Designing a small helical binder for a TetR family protein

A lone tryptophan sits on a loop beside helices rich in leucine and phenylalanine. That surface belongs to the target, a tetracycline repressor TetR C-terminal domain-containing protein from Hyphomicrobiales, and the binder was a 64-residue miniprotein with two helices. Every structure and outcome here came from computer prediction, and none from experiment.

Target sequence: MSEKALLLEARLATLEYMLQRLYMITYASNKTPEETIRAAHSAILEKRRTERWPTKDPAQAALASGAFEDSFAEFLSGLELMLEDQGLLKK

Starting binder: MSEEEREKKESLLEYIYELAKGLFKMIDKLYKSGNITKEEAKELAKEVLTETREAVKAVIEQYS

Here is the predicted structure of the unmutated complex.
């Protein structure tokens, strides 16, 4: 993998991390219960497995169209680790 | 540049654009709900602009 390709991947990961952070802040601000967070993430993954669906949410549209294979699952896994670190989800 | 590379470049730019839109929308929502201050929203928006510009630059350099 070239130096330019590694830099590109790092820049994409930075944007994705910023989006994960904002989701975390939103859940924390709304005091979203753990069960609700897990149900929402599971529902997103289930719907992706069974069909492709149109969405008006730019963040979800980006993840659905993504240049990365399995981008929804990877994004949610990183977000869930972040939420565990902040005490919003139990390990 | 091959047709495959051009299609990949366009796909990545669209992805970056959608990420940026999602980030701005979430910042706006947090501000309007009172969860962050106007100054916090401004600083977050600046960070989004900076990182978006760097990501676009990286795509252009990879596929130039």
């Amino acid at each position: 993998m070239s130096e330019k390709a590694l830099l590109l991947e790092a820049r994409l990961a930075t944007l994705e991390y910023m989006l994960q952070r904002l989701y975390m802040i939103t859940y924390a601000s709304n005091k979203t219960p753990e069960e609700t967070i897990r149900a929402a993430h599971s529902a997103i993954l289930e719907k992706r497995r069974t069909e492709r669906w149109p969405t008006k949410d730019p963040a979800q549209a980006a993840l659905a169209s993504g240049a990365f294979e399995d981008s929804f699952a990877e994004f949610l896994s990183g977000l869930e680790l972040m939420l565990e670190d902040q005490g919003l989800l139990k390990k | 540049m091959s047709e495959e590379e051009r299609e990949k470049k366009e796909s990545l730019l669209e992805y970056i654009y959608e990420l940026a839109k999602g980030l701005f929308k979430m910042i706006d929502k947090l501000y309007k709900s009172g969860n962050i201050t106007k100054e916090e929203a401004k600083e977050l928006a600046k960070e989004v602009l900076t990182e978006t510009r760097e990501a676009v630059k990286a795509v252009i350099e990879q596929y130039s």

Each variant was built on, and compared with, the best design so far, called the reference. All mutations were in the binder.

The first variant was L12H+L23N+E51R. Binder Leu12 grazed the target, Leu23 packed against target Met18, Leu19 and Leu22, and Glu51 formed a salt bridge with target Arg11 while resting on Thr14 and Met18. Predicted affinity decreased sharply, and no reliable pose emerged. A polar group in a greasy patch and an arginine facing another arginine were both plausible causes.

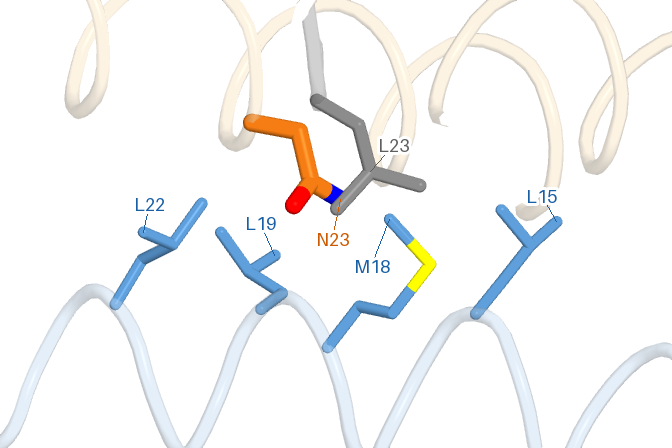
L23N near target Leu15, Met18, Leu19 and Leu22, with the old side chain gray, the new one orange and target residues blue. The close-ups each come from a single predicted structure, whose polar contacts are dashed; the discussion ignores those that don't recur across predictions.

K8E+L23E changed Lys8, which had no stable target contact, and the same hydrophobic Leu23. The result was a large decrease in predicted affinity. The new Glu23 hydrogen-bonded to the backbone of target Leu19 but no longer packed on Met18. Placing a charge among leucines probably cost more than that bond returned.

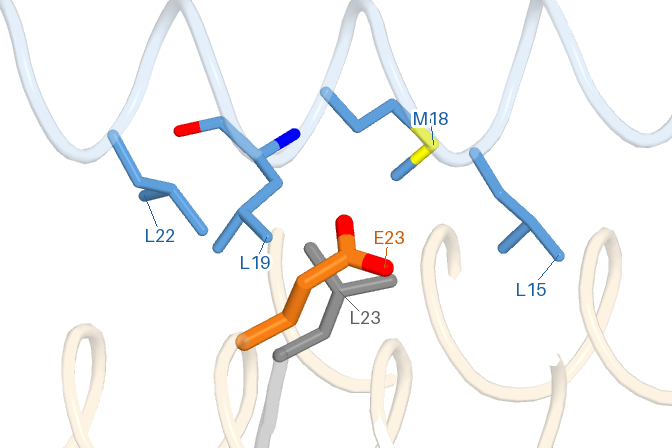
L23E with target Leu15, Met18, Leu19 and Leu22.

In L12E+E18M+T52N, binder Leu12 and Thr52 had only brushed the target, while Glu18 lay against target Ala62. Predicted affinity decreased. The methionine found no lasting partner, and binder Tyr15 lost its packing on target Leu12, so the interface may have loosened.

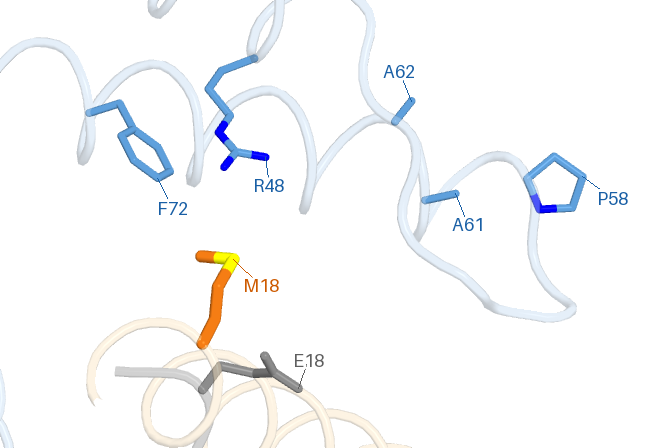
E18M with target Arg48, Pro58, Ala62 and Phe72.

L12F+L19N replaced the peripheral Leu12 along with Leu19, which packed on target Leu15 and Ala62. This brought a decrease in predicted affinity. The phenylalanine settled against target Leu8 and Leu12, but the asparagine made only faint contact, and binder Tyr15 lost its hydrogen bond to target Glu16. The added packing apparently could not offset those losses.

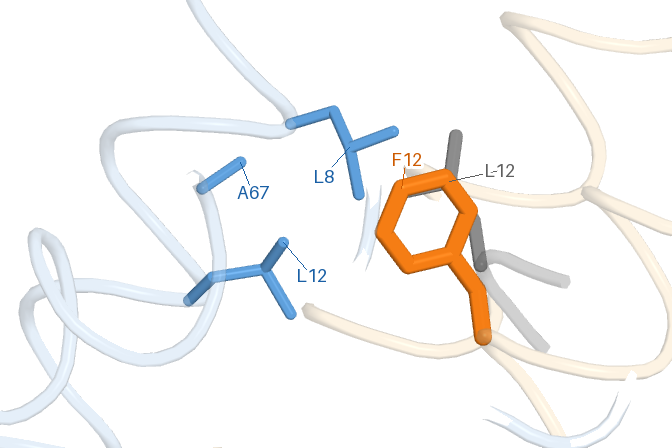
L12F with target Leu8, Leu12 and Ala67.

E51F+E61R altered binder Glu51, a partner of target Arg11, and Glu61, which skimmed target Lys4 and Leu7. Predicted affinity decreased steeply, leaving no trustworthy pose. Both mutations removed negative charge near basic target residues, which may explain it.

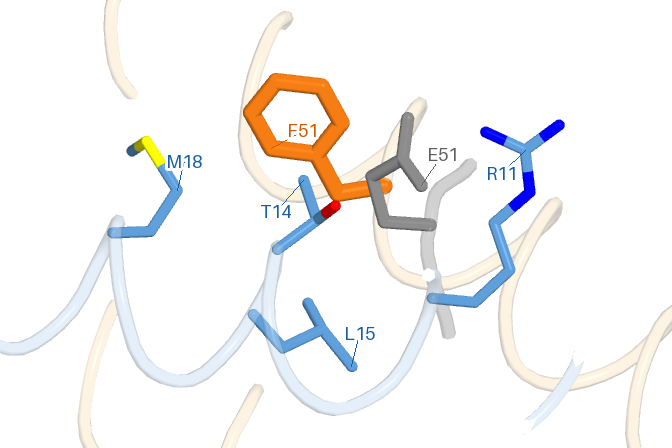
E51F with target Arg11, Thr14, Leu15 and Met18.

L12M+E18Q revisited the lightly engaged Leu12 and the Glu18 beside target Ala62. Predicted affinity was essentially unchanged, and the starting design remained the reference. The methionine made slight contact and the glutamine none that persisted, suggesting that neither position bore much load in this pose.

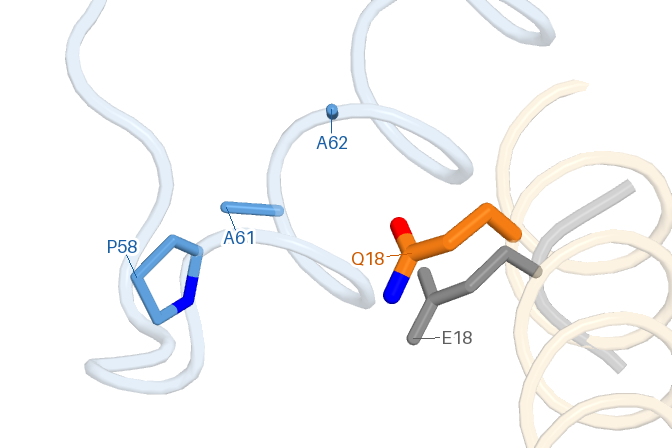
E18Q with target Pro58, Ala61 and Ala62.

Next came Y15M+V48I. Binder Tyr15 packed on target Leu12, Glu16, Ala62 and Phe68 and hydrogen-bonded to Glu16, while Val48 touched target Met18. Predicted affinity decreased. The isoleucine kept the valine's contact, but the methionine only grazed target Leu12, probably a poor substitute for a broad ring with a hydroxyl.

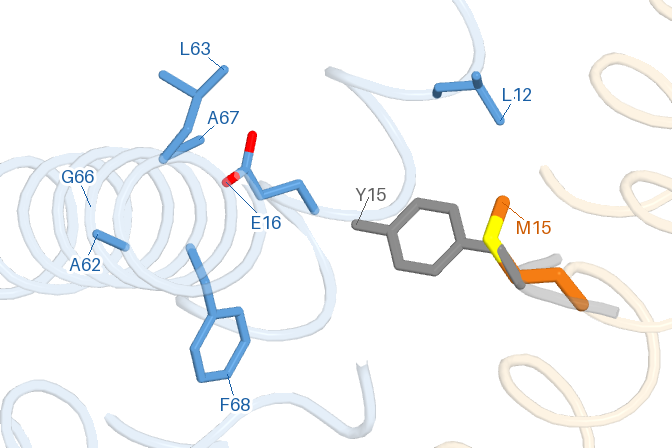
Y15M with target Leu12, Glu16, Ala62 and Phe68.

V48I+V59I enlarged two valines, one against target Met18 and the other just reaching target Leu8. A decrease in predicted affinity followed. Both isoleucines packed on those partners, yet the binder's first helix lost contacts with target Pro58 and Ala62. The extra bulk may have nudged the binder out of position.

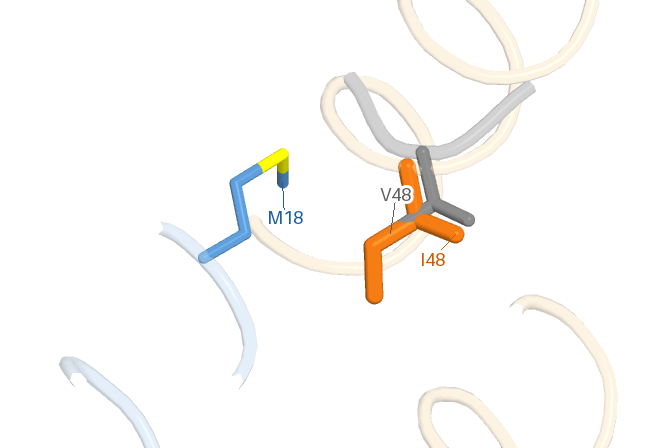
V48I with target Met18.

G22Q+M26L changed binder Gly22, which scarcely met target Leu19, Pro58 and Ala59, and Met26, which lay on target Leu22 and Tyr23. Predicted affinity increased, making this the new reference. The glutamine packed on target Leu19 and the leucine retained both of the methionine's partners, though contacts with target Ala62 disappeared. Filling the space beside glycine, or stabilizing the helix by replacing it, could have helped.

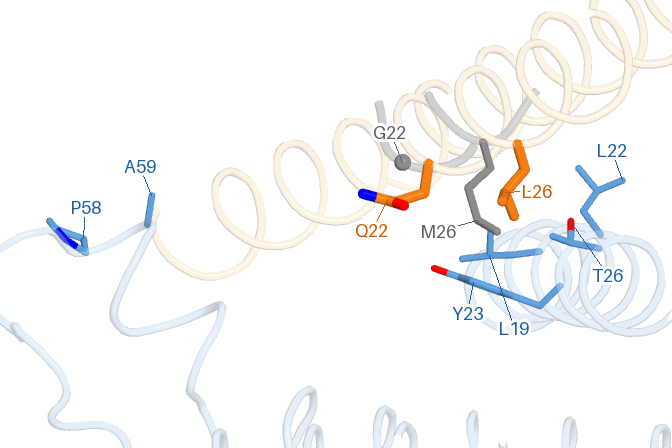
G22Q+M26L with target Leu19, Leu22, Tyr23 and Pro58.

Y15Q+E54Q+Y63D removed Tyr15 from target Leu12, Glu16 and Phe68, neutralized Glu54, which paired with target Arg11, and replaced Tyr63, which brushed target Leu8. Predicted affinity decreased greatly, and the binder could not be placed with confidence. Losing the Tyr15 ring was a likely contributor, given the earlier methionine variant.

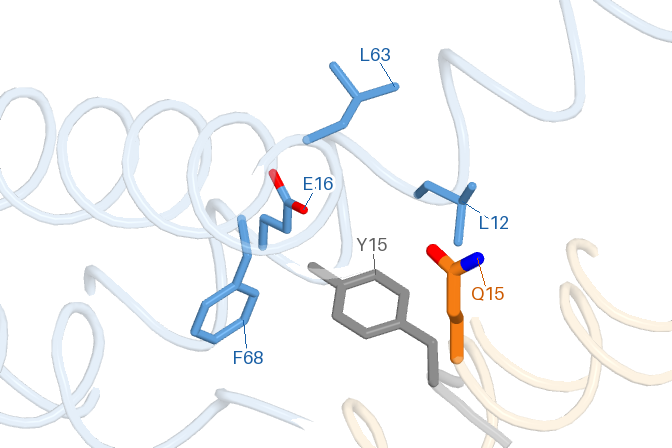
Y15Q with target Leu12, Glu16, Leu63 and Phe68.

In N35Q+V48I+E61V, the binder's loop residue Asn35 had touched target Ser29, Val48 had packed on Met18, and Glu61 had skimmed Lys4. Predicted affinity decreased. The glutamine kept Ser29 and the new valine packed on Lys4, but Ile48 hardly reached Met18, and binder Ile27 left target Leu22. All three variants containing V48I had now lost ground, hinting that valine fitted better.

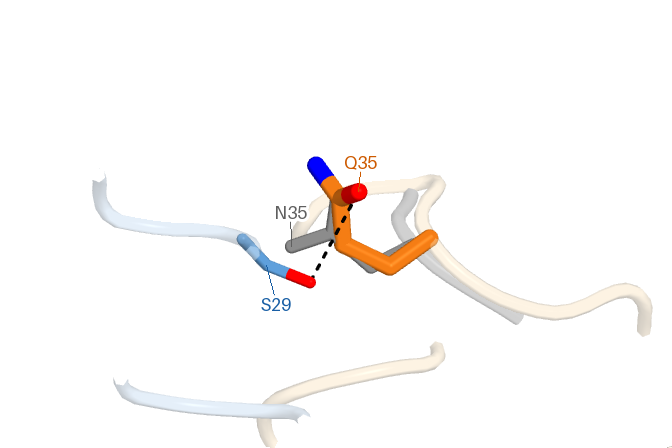
N35Q with target Ser29.

S11I+L30Y+E51M changed Ser11, faintly touching target Leu63 and Phe68, Leu30, packed on target Ile25, and Glu51 beside target Arg11. There was a large decrease in predicted affinity, with no dependable pose to inspect. Suspicion fell again on the loss of binder Glu51, although either bulkier residue might have interfered.

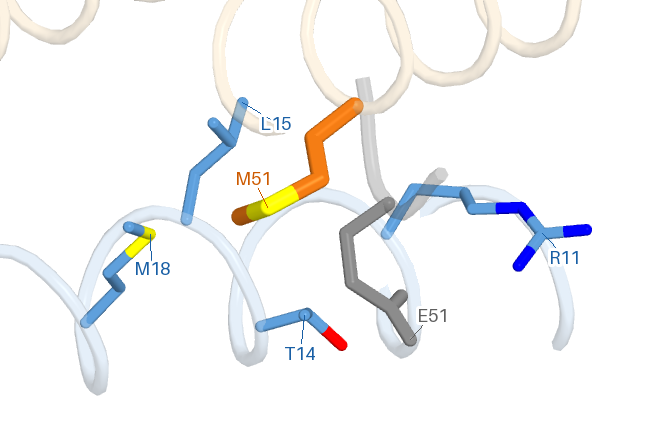
E51M with target Arg11, Thr14, Leu15 and Met18.

E7L+L23A+N35H involved Glu7, which had no regular partner, Leu23 on target Met18, Leu19 and Leu22, and Asn35 on target Ser29. Predicted affinity increased substantially, and all three mutations entered the reference. The new leucine packed on target Gln60, the histidine kept Ser29, and the alanine made only light contact. Elsewhere, binder Glu14 reached target Trp53 and Phe68, and Tyr15 met target Ser71. A small nonpolar residue at 23 may have let the helix reseat without the polarity of asparagine or glutamate, but its effect was not isolated.

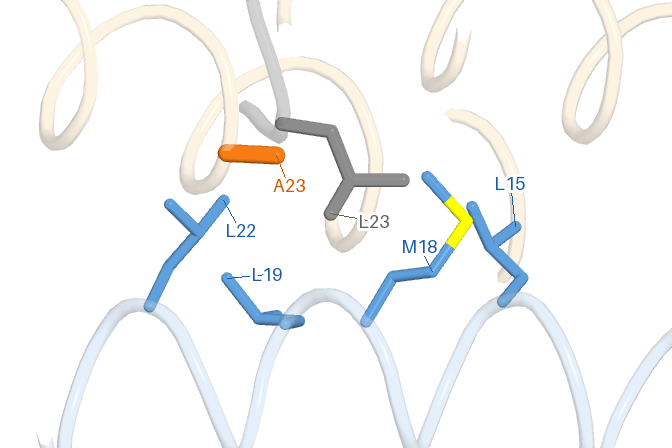
L23A with target Leu15, Met18, Leu19 and Leu22.

L19F+E51Y+Q62Y introduced three aromatic rings. Binder Leu19 now packed on target Leu15, Leu19 and Phe75, Glu51 still paired with Arg11, and Gln62 lay along Lys4, Ala5 and Leu8, hydrogen-bonding to the Ala5 backbone. Predicted affinity decreased heavily. All three rings found packing, but the salt bridge, the backbone bond and the Phe75 contact vanished. Bulk seemed a poor trade for those specific interactions.

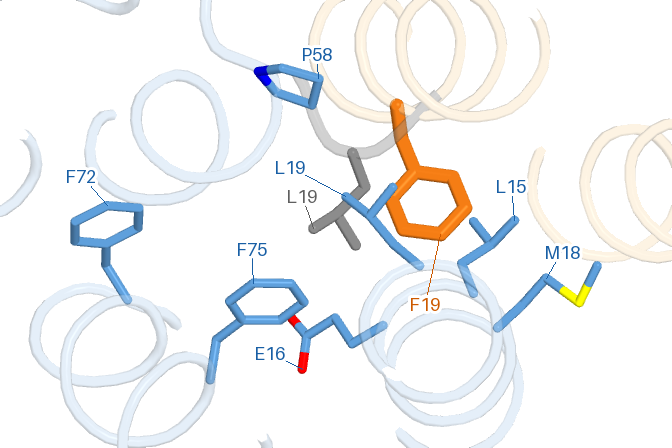
L19F with target Leu15, Glu16, Leu19 and Phe75.

I16F+L19A enlarged Ile16, which sat on target Leu12 and Leu15, and trimmed binder Leu19 in its hydrophobic niche. The decrease in predicted affinity was large. The phenylalanine added target Leu8, but the alanine no longer reached Phe75, and binder Glu18 lost a salt bridge it had by then formed with target Arg48. Together with the asparagine and phenylalanine variants, this suggested that position 19 suited leucine's size and shape.

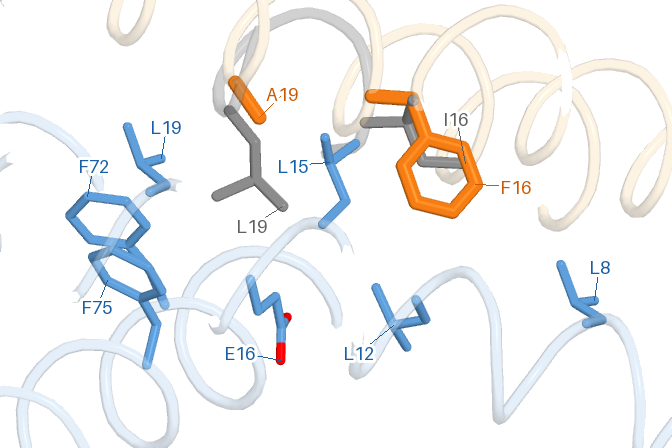
I16F+L19A with target Leu8, Leu12, Leu15, Leu19 and Phe75.

L12K+K29E+E54K changed two marginal residues, Leu12 near target Leu8 and Leu12 and Lys29 near target Thr26 and Asn30, and reversed the charge of Glu54 opposite target Arg11. Predicted affinity held about level, so the reference stayed. Lys12 packed on target Leu8, Glu29 grazed Thr26, and Lys54 lay against Arg11 despite their like charges. That salt bridge was apparently dispensable, unless the other mutations compensated.

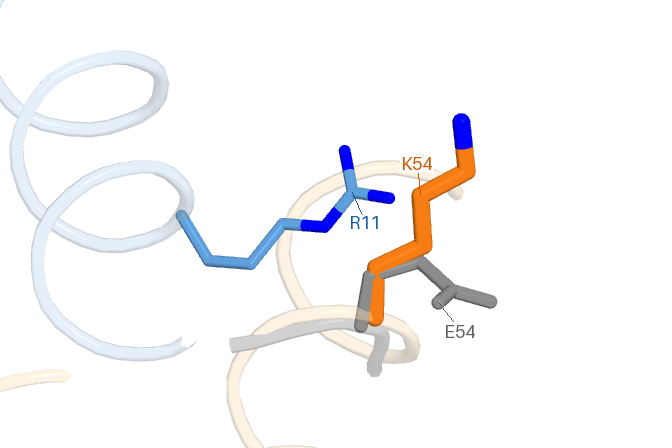
E54K with target Arg11.

S11V+E14R+E54K combined the same reversal at Arg11 with mutations of Ser11, which brushed target Trp53, Ala64, Ala67 and Phe68, and Glu14, which packed on Trp53 and Phe68 close to the target's own Glu51. Predicted affinity increased, and the variant became the reference. The valine packed against all four of the serine's neighbors. The arginine kept both aromatic contacts, formed a salt bridge with target Glu51 and hydrogen-bonded to the Arg52 backbone. These gains probably outweighed the loss of both binder salt bridges to target Arg11.

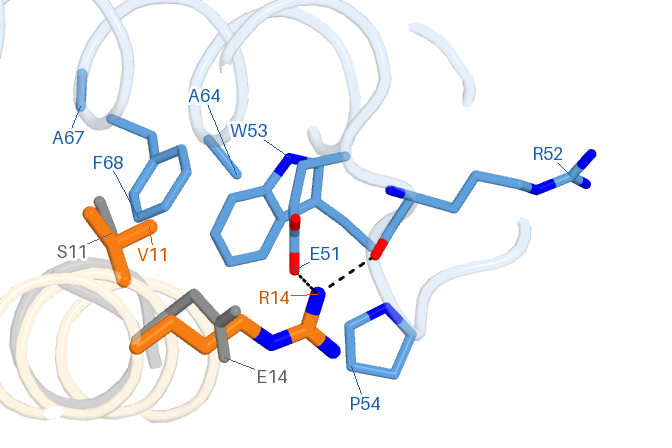
S11V+E14R with target Glu51, Arg52, Trp53, Ala64, Ala67 and Phe68.

That design was the best overall, carrying E7L+S11V+E14R+G22Q+L23A+M26L+N35H+E54K. Its modelled interface was confident, and its predicted affinity was far above that of the start.

Final binder: MSEEERLKKEVLLRYIYELAKQAFKLIDKLYKSGHITKEEAKELAKEVLTETRKAVKAVIEQYS

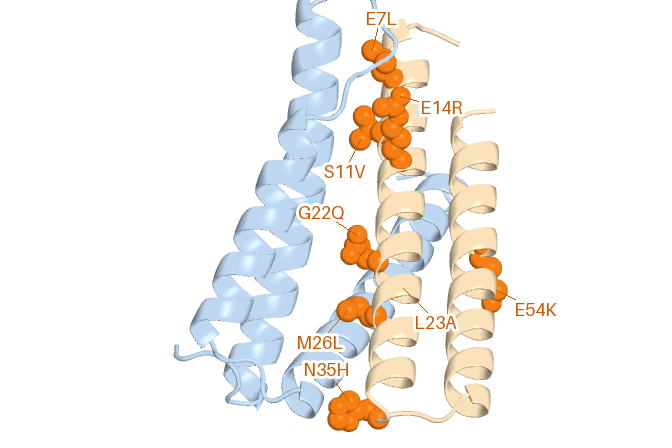
The final complex, with the target pale blue, the binder pale orange and side chains that differ from the start as orange spheres.

The predictions favored a binder whose first helix engaged both the target's tryptophan loop and its hydrophobic helices. Near the loop, that meant leucine at binder position 7, valine at 11 against target Trp53 and Phe68, and arginine at 14 opposite target Glu51. Further along, they favored tyrosine at 15 for target Glu16 and Phe68, leucine at 19 for target Leu15 and Phe75, glutamine at 22, alanine at 23, and leucine at 26 on target Leu22 and Tyr23.

On the second helix, the better designs kept Val48, Glu51 and Gln62. Every variant replacing binder Glu51 fared far worse, although its salt bridge was absent from the final model, so its fit against target Thr14 and Met18 may also have mattered. Position 54 tolerated either charge. The changes to avoid appeared to be polar residues at 23, isoleucine at 48, and replacements of Tyr15, Leu19 or Glu51. Since the mutations always came in groups, each of these preferences remained an inference.